Interviewer: The target is Type II secretion system protein L from Legionella.

Target sequence: MATCFVFVKSLTEDSFLSVSLDQNQQVVQPLVRRKAEDIIQFQANQRTYIIASGDNFAFHRLELPWLGEKKARTAIPYALEDKFAENVDELHFAFDRQHYQQGYYLIAACKKAYLQQLVQLVHDNGIHVDFLTIDWFALENKEICVAEDRLLIRDETFCGVLNSPLAELFLKKTTPEHRLYVFKESMPLPSPLMAQIIQEDNLYIWIAKRLLTHHPMNLAQGEFLADDQTRGKKRWIAAAAAMASLWLFTNLSLKIWDNFHLNQQIEEADKQIAVIYRQFFPQAQKVISPRFRIEQFLKTKGNDTDNPFWVLLNQLSRTIENSDISIEQIRYQSRILQVTIISKDFASVEAFENQLQKLNIKVKQTQASTRDKQVASTLELSL

Starting binder: NKEYFDELIKLAIKKLKKILKSDDDDDEEREEFEKVLEILESISEGKPSISDFTEVEFVYNLLKD

Structure prediction before any mutation:
């Protein structure tokens, strides 16, 4: 089943840039600006994604235990109150479970008025909406996209959209780990400090392809959930749940009277509630593993020497200066620094490992290979 | 929080003006900072958009280094 992508940049438009892709990311309707009548013709056999411009949104990562949908919708606006000039009552906060990772929500926020007008514009044009998302969700972490005259950024230091001159300032602070995507229609960049990934696809086709695979967030949630189409489903689901509960209750009652006490049923319900709270609560308390991602921990503490990443990197750098070993790759994840090194022989690798161990660094060699008279070894470093 | 935003933008403008007064950078970097100052002052005087807070916060953190 193909997907029709409809890009809405302005709330005053009466025609829309659209493209349709199949499940294999092949273009089945070309990227062309179309009137609503033409888009409606495609909707009968296609899912329709409405793509809002990231310019109208703020993006935040919020460290908070997973509270479940209802509680999260109450708590998140006030947890982010200091990140907005507007009253939280004027804002729509979008989040979902799929983007909750390592103790962090990913929040996309906009003015309710903006989203109301966007939905109204699409409705007034007769366009059916199956999914409402943002072009920014085409990005993964450490990715930057030059979208015509603006920069879409997803990074631990900044998430959002920047225009000139702020865009150029951000680019000066990027690292080699960043991936910078550039297109024919992209604005010229003054002195890029990093390798550019020049794309053959048009920007909007590239965004559409990425949105098919990157599981974007649906903005049609909470107050903006379309109830009319789901009411019939909710009634069917409720009826099915009632029948399943009745069937389950009947069978369980017979078993309980024979083998189990009613107290065990109550106790298991309490245990399930406790497990939910402990998943929620230990995730918050165990944020040490997922929430202390190196970049977020640095940002919140403004810390230097106690951060495991900086300690490991500093010690690695000092050890490298005293050796003839070259670094091919560095990765940091879950408090473990993975380093791929190139040396002349295994003895040099072993000497390097011993030097790191003398610095109270736990070293685990995960891979070693020989090529072209050199040894390539992958080490996992931890404190 | 409107009060926190107003404080943050005032601090960013103050830092930026200090840099421009003592600026020994080349003309291109100075011109960039002058354009940023104009943007911040426009945001301070107007009604902030949804993205203005994140932009002001970005500038403030950038100038802190």
């Amino acid at each position: 089943m193909a997907t029709c992508f409809v890009f809405v940049k302005s709330l005053t438009e009466d025609s829309f840039l659209s493209v349709s892709l199949d499940q294999n990311q092949q273009v089945v309707q070309p990227l062309v600006r179309r009137k609503a009548e033409d888009i409606i013709q495609f909707q009968a056999n296609q899912r329709t994604y409405i793509i809002a411009s990231g310019d109208n949104f703020a993006f935040h990562r919020l460290e908070l235990p997973w509270l479940g949908e209802k509680k999260a919708r109450t708590a998140i606006p006030y947890a982010l109150e200091d990140k907005f000039a507007e009253n939280v009552d004027e804002l729509h906060f979008a989040f979902d479970r799929q983007h909750y990772q390592q103790g962090y929500y990913l929040i996309a926020a906009c003015k309710k008025a903006y989203l109301q007008q966007l939905v109204q514009l699409v409705h007034d044009n007769g366009i059916h909406v199956d999914f409402l998302t943002i072009d920014w969700f085409a990005l993964e972490n450490k990715e930057i996209c030059v979208a015509e005259d603006r920069l879409l950024i997803r990074d631990e230091t900044f998430c959002g959209v920047l225009n000139s001159p702020l865009a150029e300032l951000f680019l000066k602070k990027t690292t080699p780990e960043h991936r910078l995507y550039v297109f024919k229609e992209s604005m010229p960049l003054p002195s890029p400090l990093m390798a550019q990934i020049i794309q053959e696809d048009n920007l909007y086709i590239w965004i559409a392809k990425r949105l098919l695979t990157h599981h974007p967030m649906n903005l049609a949630q909470g107050e903006f959930l379309a109830d009319d189409q789901t009411r019939g489903k909710k009634r069917w689901i409720a009826a099915a749940a009632a029948m399943a509960s009745l069937w389950l209750f009947t069978n369980l009652s017979l078993k309980i009277w024979d083998n189990f006490h009613l107290n065990q049923q109550i106790e298991e319900a309490d245990k399930q509630i406790a497990v939910i709270y402990r998943q929620f609560f230990p995730q918050a308390q165990k944020v040490i593993s997922p929430r202390f991602r190196i970049e977020q921990f640095l940002k919140t503490k403004g810390n230097d020497t106690d951060n495991p990443f900086w300690v490991l990197l500093n010690q690695l750098s000092r050890t490298i200066e005293n050796s003839d070993i070259s670094i091919e790759q560095i990765r940091y994840q879950s408090r473990i620094l993975q380093v791929t090194i190139i040396s002349k022989d295994f003895a040099s690798v072993e000497a390097f490992e011993n030097q790191l161990q003398k610095l109270n660094i736990k070293v685990k060699q995960t891979q070693a290979s020989t090529r072209d008279k050199q040894v390539a070894s992958t080490l996992e470093l931890s404190l | 929080n409107k009060e926190y935003f107003d404080e943050l933008i005032k601090l960013a403008i103050k830092k930026l003006k200090k840099i421009l007064k003592s600026d020994d950078d080349d003309d291109e970097e100075r011109e960039e900072f002058e354009k940023v100052l104009e943007i911040l002052e426009s945001i301070s005087e107007g009604k902030p958009s949804i993205s203005d807070f994140t932009e002001v916060e970005f500038v403030y953190n950038l100038l802190k280094d």

Designer: All structures and binding effects here are computed rather than measured, and may be mistaken.

Interviewer: What does the first trial, I50Q+F53H, do?

Designer: It ranks far lower. Binder Ile50, in a loop, nestles among the target's Asn56, Phe57, Phe84, Leu91 and Cys110. Glutamine keeps only Phe57 and Cys110, adding Lys111. In the binder's third helix, Phe53 lies against target Asp82, Lys83 and Phe84, whereas histidine just grazes the latter two. Both swaps put polar groups on a largely greasy surface, a likely cost, though their shares can't be separated.

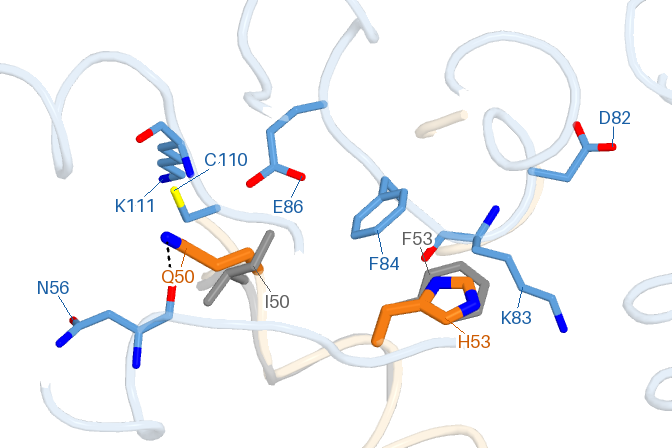
I50Q+F53H near target Asn56, Asp82, Lys83, Phe84 and Cys110, with the old binder laid onto the new pose, old side chains gray, new ones orange and target residues blue. Dashes in these pictures mark polar contacts in a single prediction; the description keeps to bonds found in a majority of the models.

Interviewer: And E32D+F53W?

Designer: The calculation disfavors it. In the binder's second helix, Glu32 forms a salt bridge with target Lys172. The shorter aspartate preserves it but sits near the like charge of target Glu168. Tryptophan at 53 holds on to target Phe84 while losing Asp82 and Lys83. Repulsion, a poorly fitting ring, or both could be responsible.

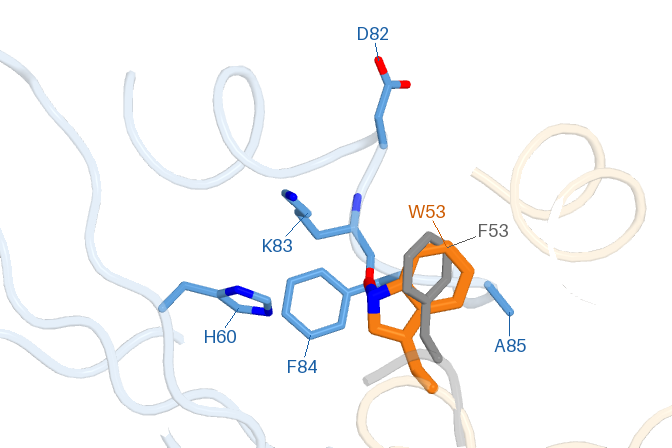
F53W beside target Asp82, Lys83 and Phe84.

Interviewer: How does K2R+E57N fare?

Designer: It ranks worse. Lysine or arginine at position 2, in the binder's first helix, only brushes target Phe84 and Ala85. The clearer change is in the third helix, where binder Glu57 pairs with target Lys83 and the uncharged asparagine finds no lasting partner. I suspect the lost salt bridge.

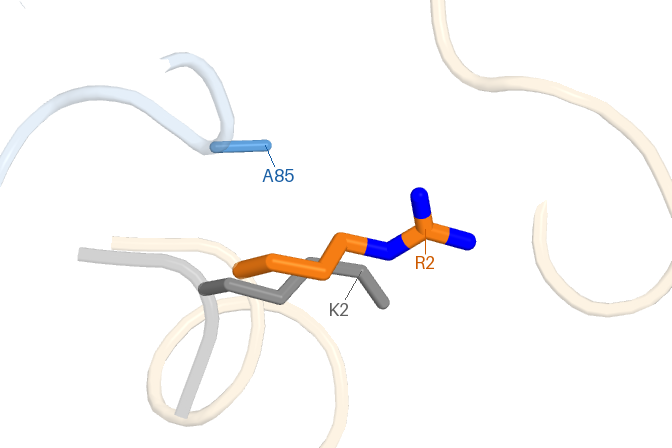
K2R next to target Ala85.

Interviewer: What about E32D+E57K?

Designer: That is predicted to impair binding. Binder Asp32 again keeps the bridge to target Lys172, but Lys57 puts a positive charge beside target Lys83. Turning attraction into repulsion is a plausible cause, although the aspartate may contribute.

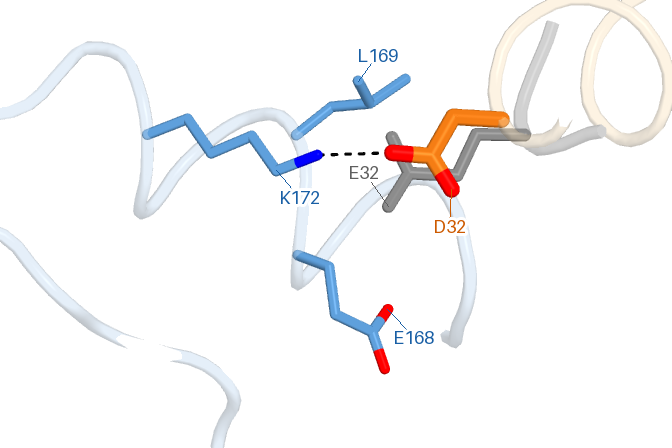
E32D with target Glu168, Leu169 and Lys172.

Interviewer: What happens with F53W+F58V?

Designer: It ranks much worse. This time binder Trp53 rests against target Lys83, Phe84 and Ala85 and hydrogen bonds to the Lys83 backbone. Binder Phe58, also in the third helix, normally fills a hydrophobic patch of target Phe158, Leu162, Leu169 and Phe170. The small valine reaches only Phe158, so an underfilled patch probably accounts for some of the drop.

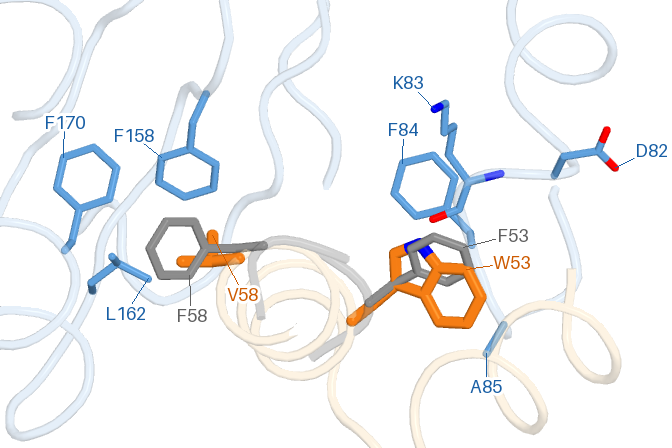
F53W+F58V among target Lys83, Phe84, Ala85, Phe158, Leu162 and Phe170.

Interviewer: And N1Y+V36F?

Designer: It is strongly disfavored, and the calculation can't place the binder reliably. Asn1, at the binder's tip, makes backbone hydrogen bonds with target Glu81 and Phe84, and also bonds to Asp82. Binder Val36, in the second helix, fits against target Pro165 and Leu166. Either aromatic ring might be too bulky, but without a dependable structure that is a guess.

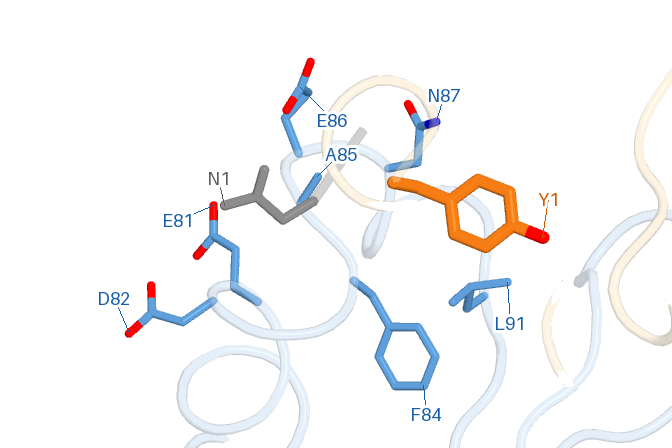
N1Y near target Glu81, Asp82 and Phe84.

Interviewer: What does K64T do?

Designer: It ranks higher and becomes the working design, replacing the starting binder. Position 64 lies at the end of the binder's third helix, where neither lysine nor threonine touches the target consistently. The contacts don't explain the gain.

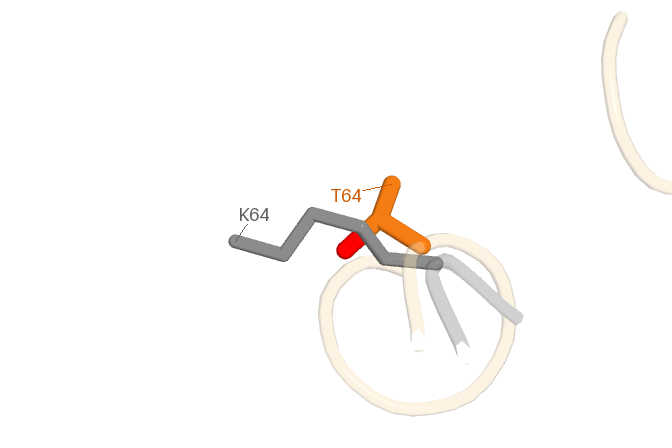
K64T, with no target residue close enough to draw.

Interviewer: What comes of adding Y4P+E32L?

Designer: The pair is predicted to be beneficial, so both join K64T in the working design. Binder Leu32 gives up the salt bridge but lies against target Pro165, Glu168, Leu169 and Lys172. Leucine suits that helix face, since even its charged residues have hydrocarbon stems.

Near the start of the binder's first helix, where proline is often tolerated, Pro4 settles against target Asp82, which tyrosine only skimmed in the previous working design. Binder Asn1 also gains a backbone hydrogen bond with target Glu86. Closer packing may explain the gain, but neither swap can take the credit alone.

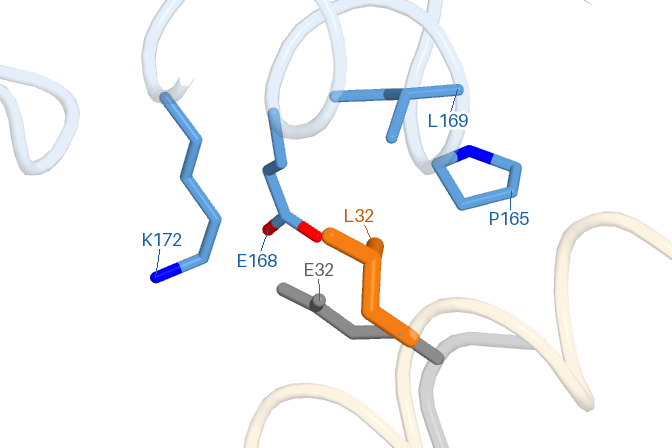
E32L against target Pro165, Glu168, Leu169 and Lys172.

Interviewer: How about F58H?

Designer: It ranks far lower, with no trustworthy binding arrangement. Histidine is smaller and more polar than binder Phe58, and presumably a poor match for target Phe158, Leu162, Leu169 and Phe170. As a lone swap, it shows how heavily the prediction depends on this position.

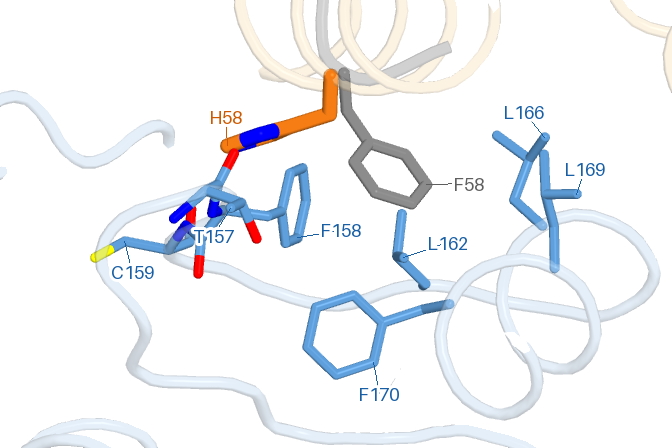
F58H near target Phe158, Leu162, Leu169 and Phe170, with the variant laid onto the earlier design's pose.

Interviewer: And I50L+E57V?

Designer: That is predicted to be highly deleterious. Binder Leu50 keeps most of isoleucine's neighbors and its backbone hydrogen bond to target Glu86, exchanging target Asn56 for Ala58. Binder Val57 loses the bridge to target Lys83, and binder Asn1 and Phe5 let go of target Glu86 and Ala85, respectively. The missing bridge fits the earlier results at 57, but leucine's different branching may matter too.

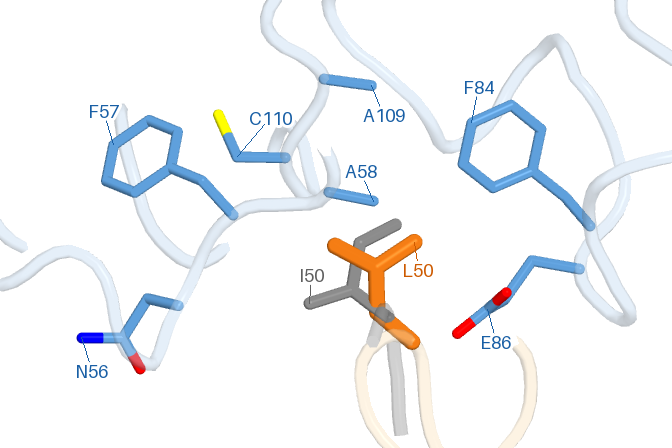
I50L among target Asn56, Phe57, Ala58, Phe84 and Cys110.

Interviewer: Where does E55Q+F58G land?

Designer: Far lower than the working design. In the binder's third helix, Glu55 lies along target Phe158, Leu162 and Leu166. Glutamine loses Phe158 but hydrogen bonds to the backbone of target Val161. Glycine at 58 has no side chain and hardly reaches even Phe158. It empties the hydrophobic patch and may loosen the helix, making it the likelier cause.

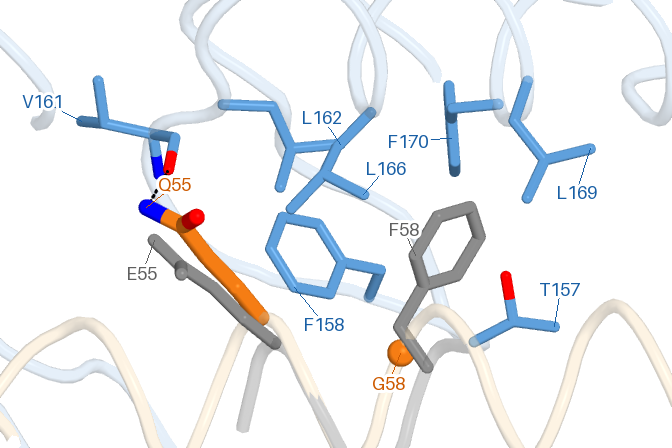
E55Q+F58G facing target Phe158, Val161, Leu162, Leu166, Leu169 and Phe170.

Interviewer: What about F5W+T54E?

Designer: It ranks worse. In the binder's third helix, Thr54 touches target His60. Glutamate extends to target Phe59 and Phe158 as well, hydrogen bonding to His60 and the Phe59 backbone. In the first helix, however, tryptophan largely loses binder Phe5's contact with target Ala85, and binder Asn1 and Ile50 lose their bonds to target Glu86. Those losses, or the cost of partly burying a charge, may outweigh the new bonds.

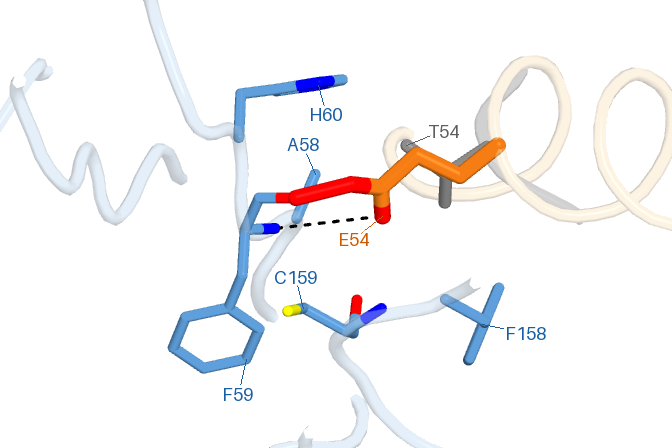
T54E beside target Phe59, His60 and Phe158.

Interviewer: And I39F?

Designer: It is predicted to be neutral, so the working design keeps isoleucine. Binder Ile39, in the second helix, touches target Pro165, and phenylalanine reaches Leu166 too. There seems to be room for the ring but little reward.

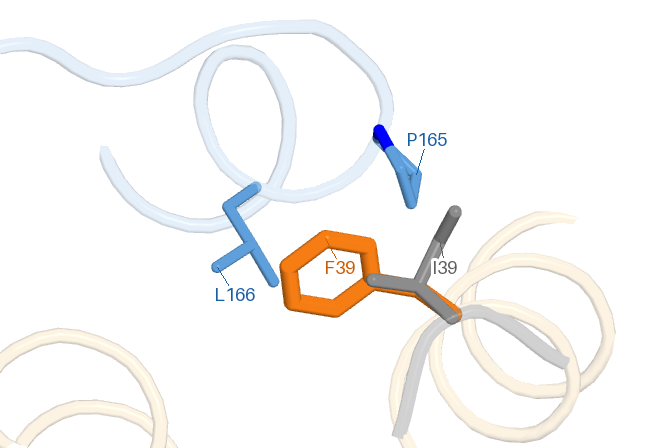
I39F with target Pro165 and Leu166.

Interviewer: Which design is best overall?

Designer: The one carrying Y4P+E32L+K64T. It ranks far higher than the start, and its interface is predicted with confidence.

Final binder: NKEPFDELIKLAIKKLKKILKSDDDDDEERELFEKVLEILESISEGKPSISDFTEVEFVYNLLTD

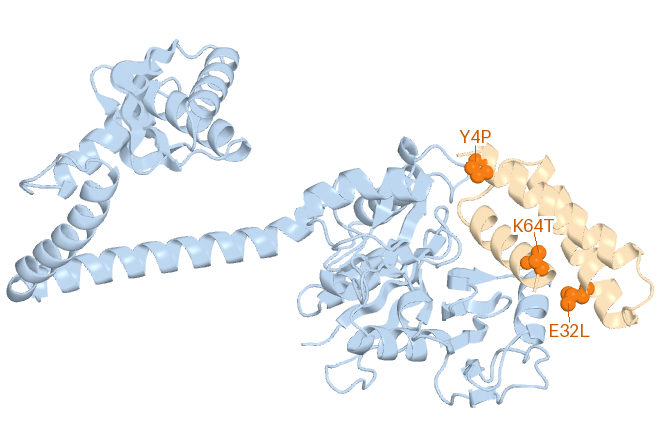
The whole final complex, with the target pale blue, the binder pale orange and side chains that differ from the start as orange spheres.

Interviewer: What does this target want from a binder?

Designer: The predictions favor covering two hydrophobic areas. Around target Phe158, Leu162, Leu169 and Phe170, they favor a large nonpolar ring, binder Phe58, with Leu32 and Val36 along the adjoining target helix. Around target Phe57, Phe84 and Leu91, they favor binder Ile50, with Phe53 against Phe84.

They also favor an acid at binder position 57 facing target Lys83, and retaining binder Asn1, Pro4 and Phe5 along the target stretch from Glu81 to Glu86. Binder Thr64 is favored for reasons the contacts don't reveal.

The clearest thing to avoid is a smaller or more polar residue at binder position 58. Evidence from paired swaps also argues against polar residues at 50 and 53, losing the negative charge at 57, and extra bulk at 1, 5, 36 or 53. Added contacts alone don't ensure better predicted binding.